Target sequence: MPEMEGILYKWTNYVSGWQPRWFILDKGILAYYKSQDEVGQGCKGSVKLACCEIDVHGTDPTRVDLIIPGEQHFYVKGTSEAERQRWLVALGSAKACLTDSIVHQGKEESDSNMRSKMSELRLYCDLLMQQVASVKEACEERENNQM

Starting binder sequence: QSFLEDIYLILRELKDDPDAQRIARKALRSHEGAPPGGYLNLGPEPDEDQERFERFLARAIRAAQ

Predicted complex (target, then binder):
Amino acid sequence: MPEMEGILYKWTNYVSGWQPRWFILDKGILAYYKSQDEVGQGCKGSVKLACCEIDVHGTDPTRVDLIIPGEQHFYVKGTSEAERQRWLVALGSAKACLTDSIVHQGKEESDSNMRSKMSELRLYCDLLMQQVASVKEACEERENNQM
Amino acid sequence: QSFLEDIYLILRELKDDPDAQRIARKALRSHEGAPPGGYLNLGPEPDEDQERFERFLARAIRAAQ
Repeated sequence: MPEMEGILYKWTNYVSGWQPRWFILDKGILAYYKSQDEVGQGCKGSVKLACCEIDVHGTDPTRVDLIIPGEQHFYVKGTSEAERQRWLVALGSAKACLTDSIVHQGKEESDSNMRSKMSELRLYCDLLMQQVASVKEACEERENNQM
Repeated sequence: QSFLEDIYLILRELKDDPDAQRIARKALRSHEGAPPGGYLNLGPEPDEDQERFERFLARAIRAAQ
């Protein structure tokens, strides 16, 4: 079973713009298809999370950019802010697991990894803030249910 | 900048071609939503509409000469 799947809009080209694609996150690979019906028939493309930086867009709350240094950017956006946040949690968790594996294998990482580690810390902070919000919401529900 | 000028060139020079008008207006809408530098940083997903746009642009350039 994949770690996550669903529709994200992906930037395709300057004429057709943003188009819906079915995304599947599994085992550190984010793959996308024209539609859910094409799963298992070959993906249109994929991104190895070990090879990319996840950039949370500062002004559009639905946007996430996947940046492969020196190569193409993948521009995606969720159907809503909440969906973007769910994807950020999934992507951050998957990337953290890959970072553990890479650290165990390779020890001679340069200072260029500092930028990558800062991006991971930012995602981890976002994850923690979401958990805090969930706890606060649960506490408010219990207060409302008193009496 | 130059992409917006290309769209305008098609709209102006190919006024009598409804497909050219449709494709150029589609590109205009896409441009409004484009990520910064998006088309410059593509590993693009080319499609038939992108190919049509490029053919219409070539025709519009020739018509403007």

The target is a putative pleckstrin-like domain-containing family A member 8 protein from a deuterostome, possibly just one domain of it. The site includes its strand residues K10, W11 and W18, the T12–G17 loop between them, and neighbours such as R21, Q72, H73 and Y75.

The 65-residue minibinder has three helices, with a long loop between the second and third. Each mutant alters the working design, meaning the best binder so far. Nothing here is measured in an assay: the structures and all effects on binding are a model's predictions.

## Mutant 1

Do P46→E and E54→A cost us anything in binding?

Result: Yes, predicted binding weakens.

Alanine cannot make the hydrogen bond that E54, in helix 3, forms with target Y14. In the loop, P46 only grazes target N13, and glutamate finds no lasting partner. The lost bond may be the cause, but so may the loss of proline's stiffness. We keep the starting design.

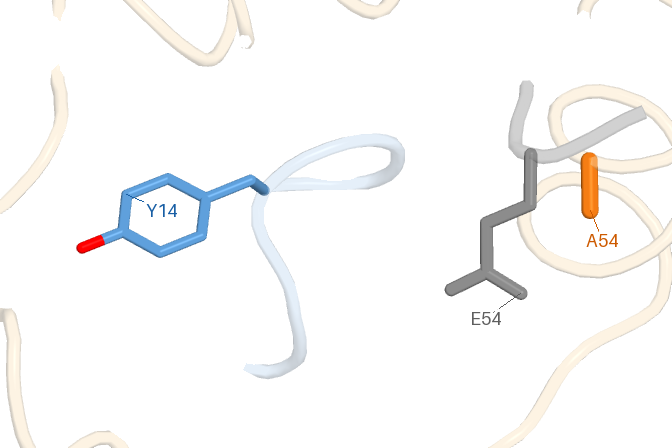
E54→A beside target Y14, with the old side chain gray, the new one orange and the target blue. Here and below, any dashes link polar atoms that lie close in one sampled model; only those that persist from model to model count as bonds in the text.

## Mutant 2

In your opinion, do G38→M and N41→L push affinity up or down?

Result: Down, and steeply, in the prediction.

Both original loop residues lie lightly against target Y75, and N41 also skims target Q72 and H73. The mutant cannot be placed reliably on the target. Perhaps this stretch cannot accommodate two bulky hydrophobic side chains.

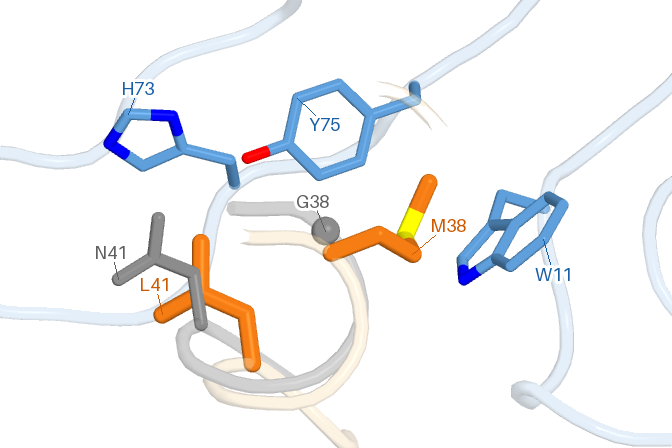
G38→M and N41→L, overlaid on the earlier pose, near target W11, H73 and Y75.

## Mutant 3

Do P36→E and P44→Q make this a better binder?

Result: Yes, the model says they do.

In the loop, P44 only brushes target T12. Glutamine has the backbone NH that proline lacks, and Q44 forms a backbone-to-backbone hydrogen bond with T12. It also rests against target Q72 and Y75 and bonds to the backbone of target H73. Nearby, binder L42 gains backbone hydrogen bonds to target W11 and Y14.

E36 just reaches target R63 and Y75, where P36 has no stable contact. Q44 therefore looks the likelier contributor, though neither mutation is tested alone. Both enter the working design.

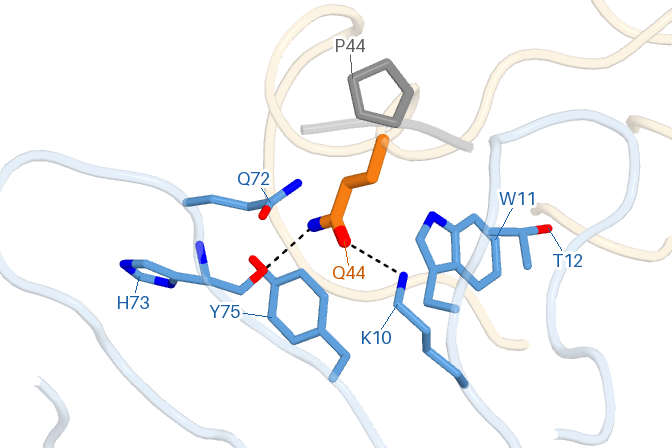
P44→Q among target T12, Q72, H73 and Y75.

## Mutant 4

What's the binding outcome of A27→V and E45→Q?

Result: A large predicted reduction.

Loop residue E45 forms salt bridges with target K10 and R21, plus hydrogen bonds to target T12, N13 and Y32. A27, in helix 2, sits against target V15. The mutant has no dependable bound arrangement. Glutamine removes the charge and valine may crowd a close fit, so either could be responsible.

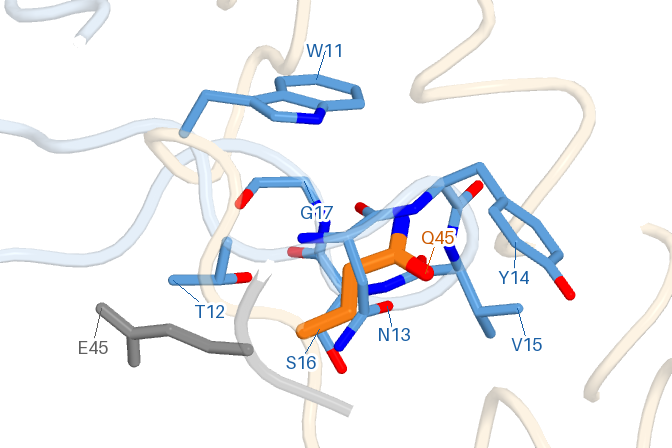
E45→Q, overlaid on the earlier pose, with target W11 through G17.

## Mutant 5

Do L42→R and Q50→S cost us anything in binding?

Result: No cost; predicted binding roughly holds.

Arginine gives up the loop leucine's contacts with target W11 and Y14, and binder Q44 loses its hold on target T12 and Y75. In helix 3, S50 still meets target N13 but trades Y14 for V15. These losses leave the even result unexplained. The working design stays as it is.

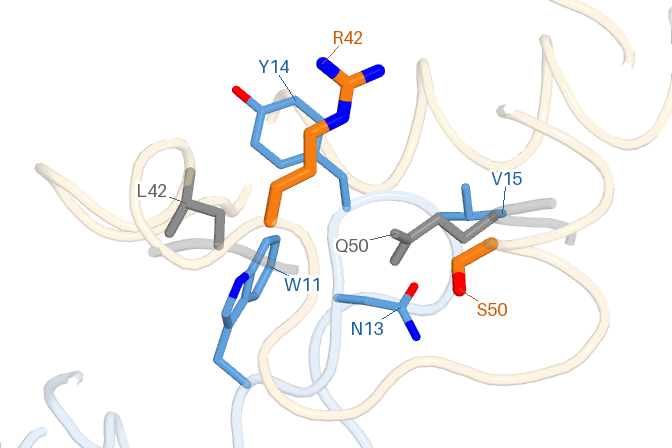
L42→R and Q50→S with target W11, N13, Y14 and V15.

## Mutant 6

Would you expect S30→L and Q44→Y to push affinity up or down?

Result: Far down, as computed.

In helix 2, S30's hydrogen bond to the backbone of target V15 gives way to leucine lying against V15 and S16. Y44 touches target N13 in place of glutamine's partners. The binder shifts, picking up some new contacts, but its L42 leaves target W11 and Y14. The added bulk may push the loop out of register.

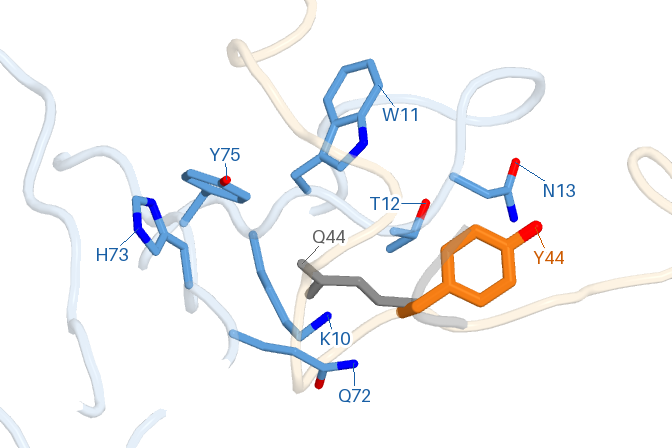
Q44→Y with target T12, N13, Q72, H73 and Y75.

## Mutant 7

Do E45→W and E54→I make this a better binder?

Result: No, a much worse one in the model.

No convincing complex emerges. Tryptophan cannot replace E45's salt bridges to target K10 and R21, nor can isoleucine's side chain bond to target Y14. Together with mutants 1 and 4, this suggests that the glutamates' polar chemistry matters.

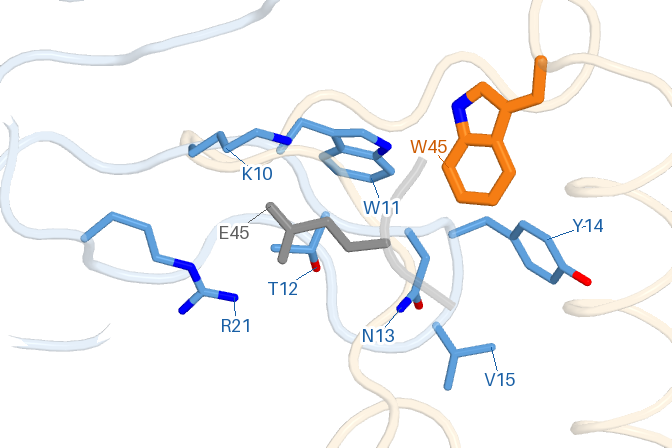
E45→W, overlaid on the earlier pose, near target K10, T12 and R21.

## Mutant 8

What's the binding outcome of L42→E and D49→M?

Result: A sharp reduction in modelled binding.

L42 lies against target W11, while D49 in helix 3 only skims target V15 and S16. The mutant's placement is uncertain. Since mutant 5 tolerates losing the leucine, suspicion falls on the negative charge at 42 or on the mutation at 49.

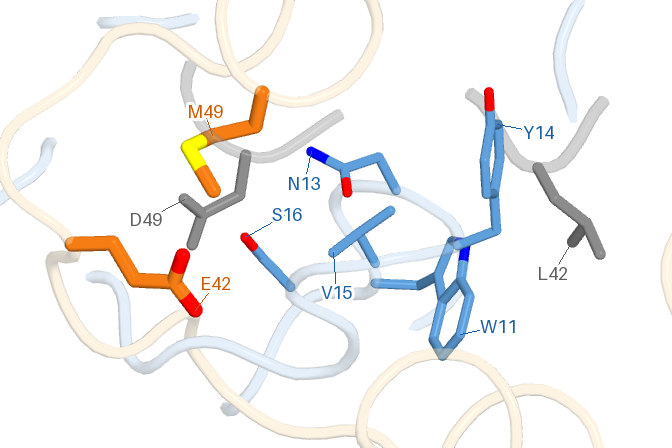
L42→E and D49→M, overlaid on the earlier pose, with target W11, Y14, V15 and S16.

## Mutant 9

Do S30→L and G33→P cost us anything in binding?

Result: Yes, a great deal of predicted binding is lost.

Helix 2 loses its hydrogen bonds from S30 to target V15 and from G33's backbone to target W18. L30 merely grazes target V15 and S16, and P33 target W11. The binder shifts, losing other contacts too. Proline, rigid and without a backbone NH, may distort the helix end, although leucine could share the blame.

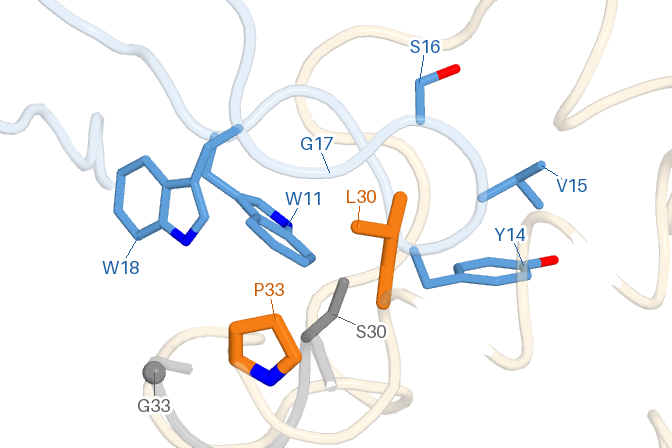
S30→L and G33→P with target W11, V15, S16 and W18.

## Mutant 10

Which way do you think A34→F and D49→E push affinity?

Result: Down by a wide margin, the model predicts.

Loop residue A34 nestles against target W11, and the mutant finds no trustworthy fit. D49→E keeps the charge at a peripheral position, so crowding by the phenyl ring seems the likelier cause.

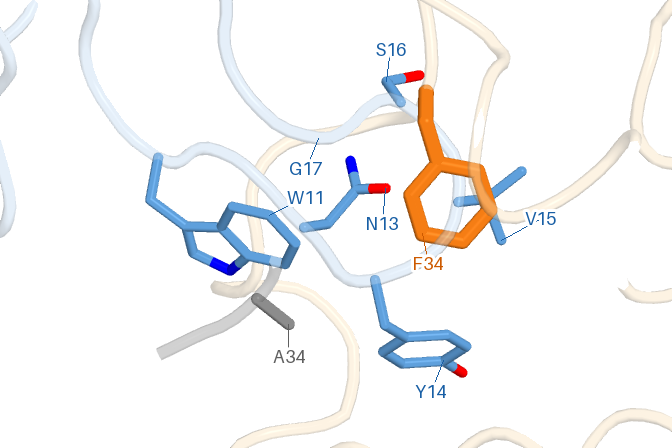
A34→F, overlaid on the earlier pose, near target W11 and N13 through G17.

## Mutant 11

Do A34→V and E36→M make this a better binder?

Result: No, it is expected to be a worse one.

V34 still contacts target W11, but binder L42 loses that residue, and binder N41 loses a hydrogen bond to target Y75. M36 brushes Y75 and no longer reaches target R63. Even valine's modest bulk may displace the loop, or the lost charge may matter.

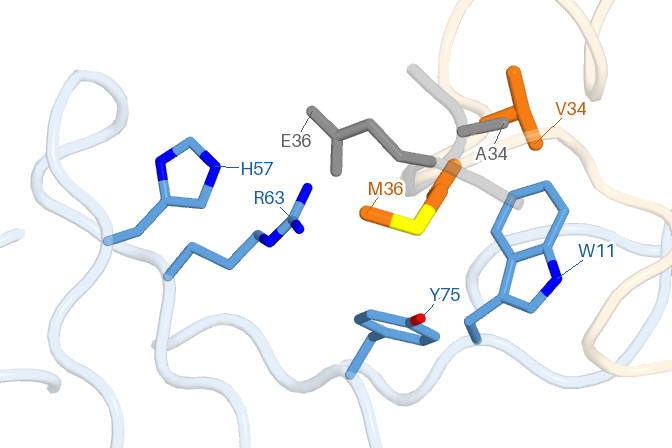
A34→V and E36→M with target W11, R63 and Y75.

## Mutant 12

What's the binding outcome of P35→E and Y39→Q?

Result: A severe computed reduction.

In the loop, P35 sits among target W11, W18, R63 and Y75, and Y39 leans on target Y14. The mutant does not dock convincingly. Rings stack well against aromatic side chains, and flexible polar replacements probably cover them poorly.

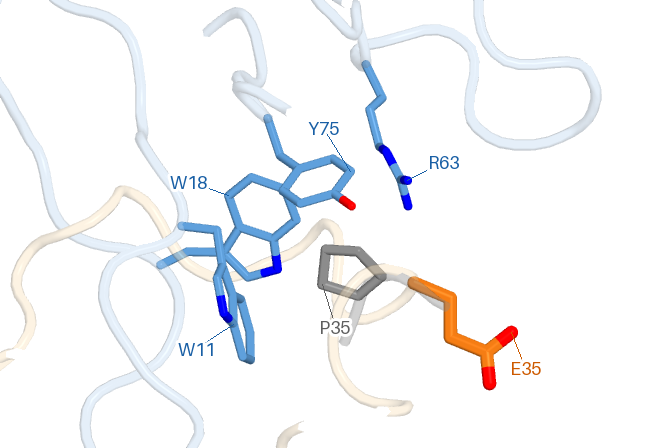
P35→E, overlaid on the earlier pose, among target W11, W18, R63 and Y75.

## Mutant 13

Do A27→W and A34→V cost us anything in binding?

Result: Yes, the predicted cost is heavy.

The alanines fit against target V15 and W11, respectively, and enlarging both leaves no reliable complex. Mutant 11 also carries V34 and suffers less, which hints that tryptophan is too large for position 27.

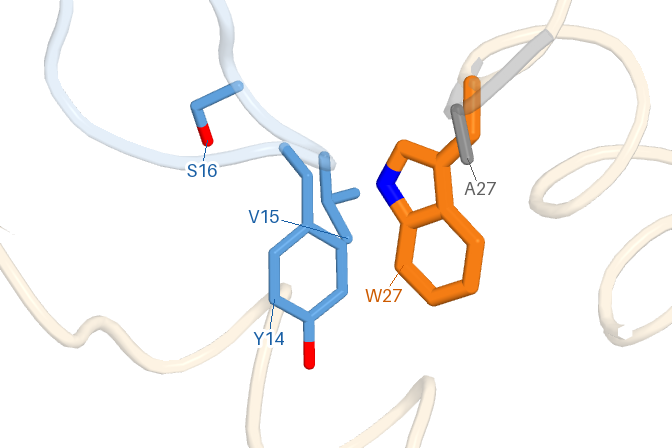
A27→W, overlaid on the earlier pose, beside target Y14, V15 and S16.

## Mutant 14

What is your view: do F3→M and S30→A push affinity up or down?

Result: Up, according to the model.

In helix 1, F3 has no lasting contact in the working design, whereas flexible M3 settles against target Y14. A30 gives up serine's hydrogen bond and lightly touches target W11, Y14, V15 and G17. Binder N41 also loses its bond to target Y75. Better cover for Y14, or alanine's liking for helices, may outweigh those losses. Both mutations join the working design.

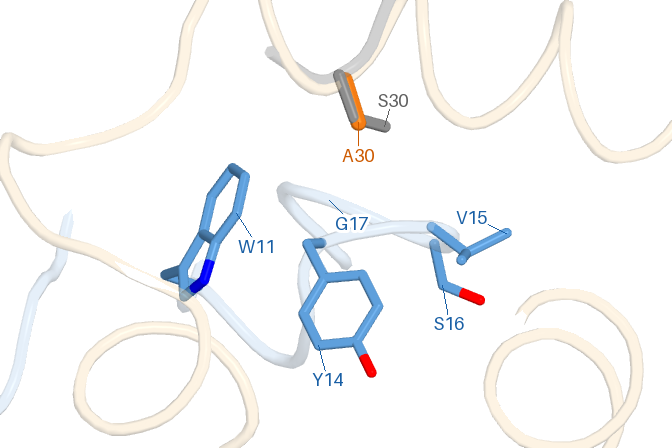
S30→A with target W11, Y14, V15 and G17.

## Mutant 15

Do G33→Q and L42→K make this a better binder?

Result: No, a far worse one by prediction.

G33 bonds to target W18, and L42 to target W11 and Y14. With both replaced, the binding arrangement is unclear. Mutant 5 tolerates a positive charge at 42, so the trouble may lie at 33, where glycine's small size or backbone freedom could be needed.

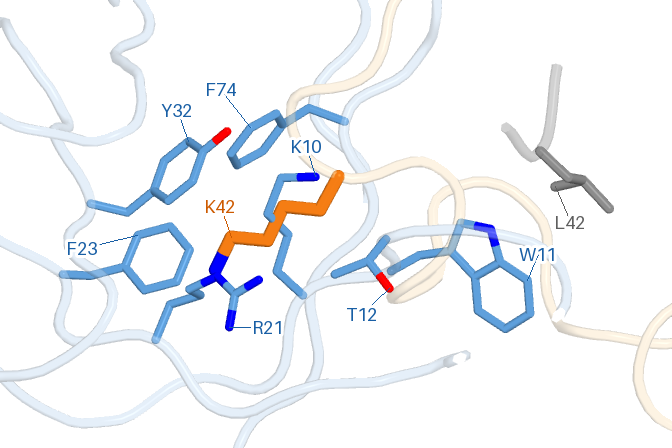
L42→K, overlaid on the earlier pose, with target K10, W11, T12 and R21.

## Mutant 16

What's the binding outcome of G38→A and L42→K?

Result: No meaningful shift is predicted.

K42 loses leucine's contacts and only grazes target E71. However, A38 meets target W11 and Y75, where glycine has no stable contact, and binder N41 bonds to the backbone of target H73. The lysine shared with mutant 15 points again to G33→Q as the problem there, although A38 may be compensating here. Neither mutation is kept.

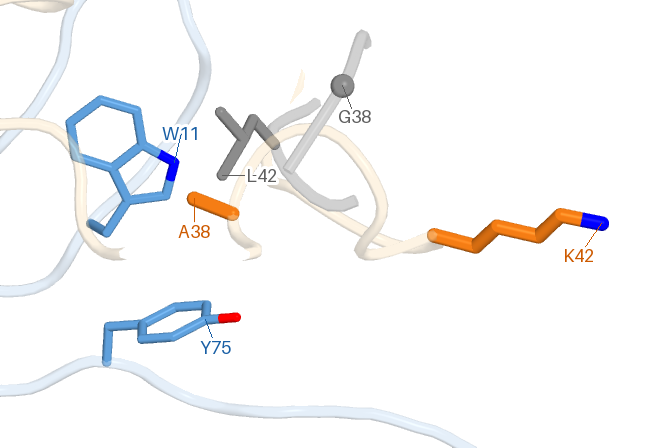
G38→A and L42→K near target W11 and Y75, with the old binder overlaid on the new pose.

## Mutant 17

Do Q44→H and F53→V cost us anything in binding?

Result: Yes, modelled binding drops sharply.

H44 only brushes target T12, losing glutamine's bonds to target T12 and H73 and its contact with Y75. Binder L42 also leaves target W11. In helix 3, V53 still touches target Y14 and V15, though with a smaller side chain than phenylalanine. A loosened loop seems a likely cause, but the two effects cannot be separated.

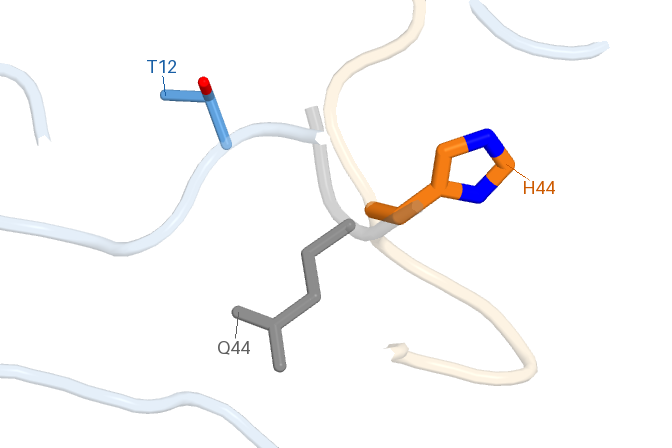
Q44→H beside target T12, with the old binder overlaid on the new pose.

## The final design

The best design is mutant 14, which carries F3→M, S30→A, P36→E and P44→Q. It is predicted to bind far better than the start, and its interface is modelled with confidence.

Final sequence: QSMLEDIYLILRELKDDPDAQRIARKALRAHEGAPEGGYLNLGQEPDEDQERFERFLARAIRAAQ

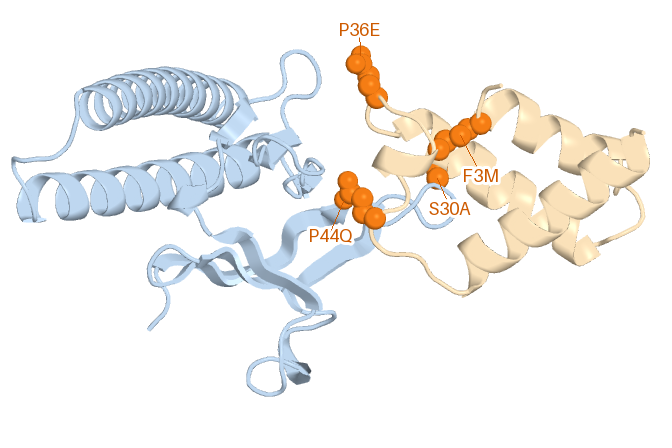
The final complex, with the target pale blue, the binder pale orange and the side chains that differ from the start as orange spheres.

## What this target wants

Because the mutations come in pairs, preferences at single positions are inferences. The predictions favor a binder loop that hydrogen-bonds along the target's backbone at T12 and Y14. They favor glutamine at binder position 44, reaching target H73 and Y75, and glutamate at 45, facing target K10, R21 and K44.

The target's exposed nonpolar side chains appear to want cover. Binder P35 fits against target W11, W18 and Y75, while binder M3, Y39 and F53 surround target Y14. Polar residues complete the interface, with binder D47 bonding to target N13 and S16, and binder Q50 and E54 to target Y14.

Where the binder approaches closely, the predictions favor small residues: alanine at 27, 30 and 34, and glycine at 33. Position 42 is more forgiving, accepting arginine or lysine in some pairings, though the pairing with glutamate fares badly. To preserve predicted binding, avoid bulk at the small positions, aromatic rings at 44, loss of the charge at 45, and flexible polar replacements for the rings at 35 and 39.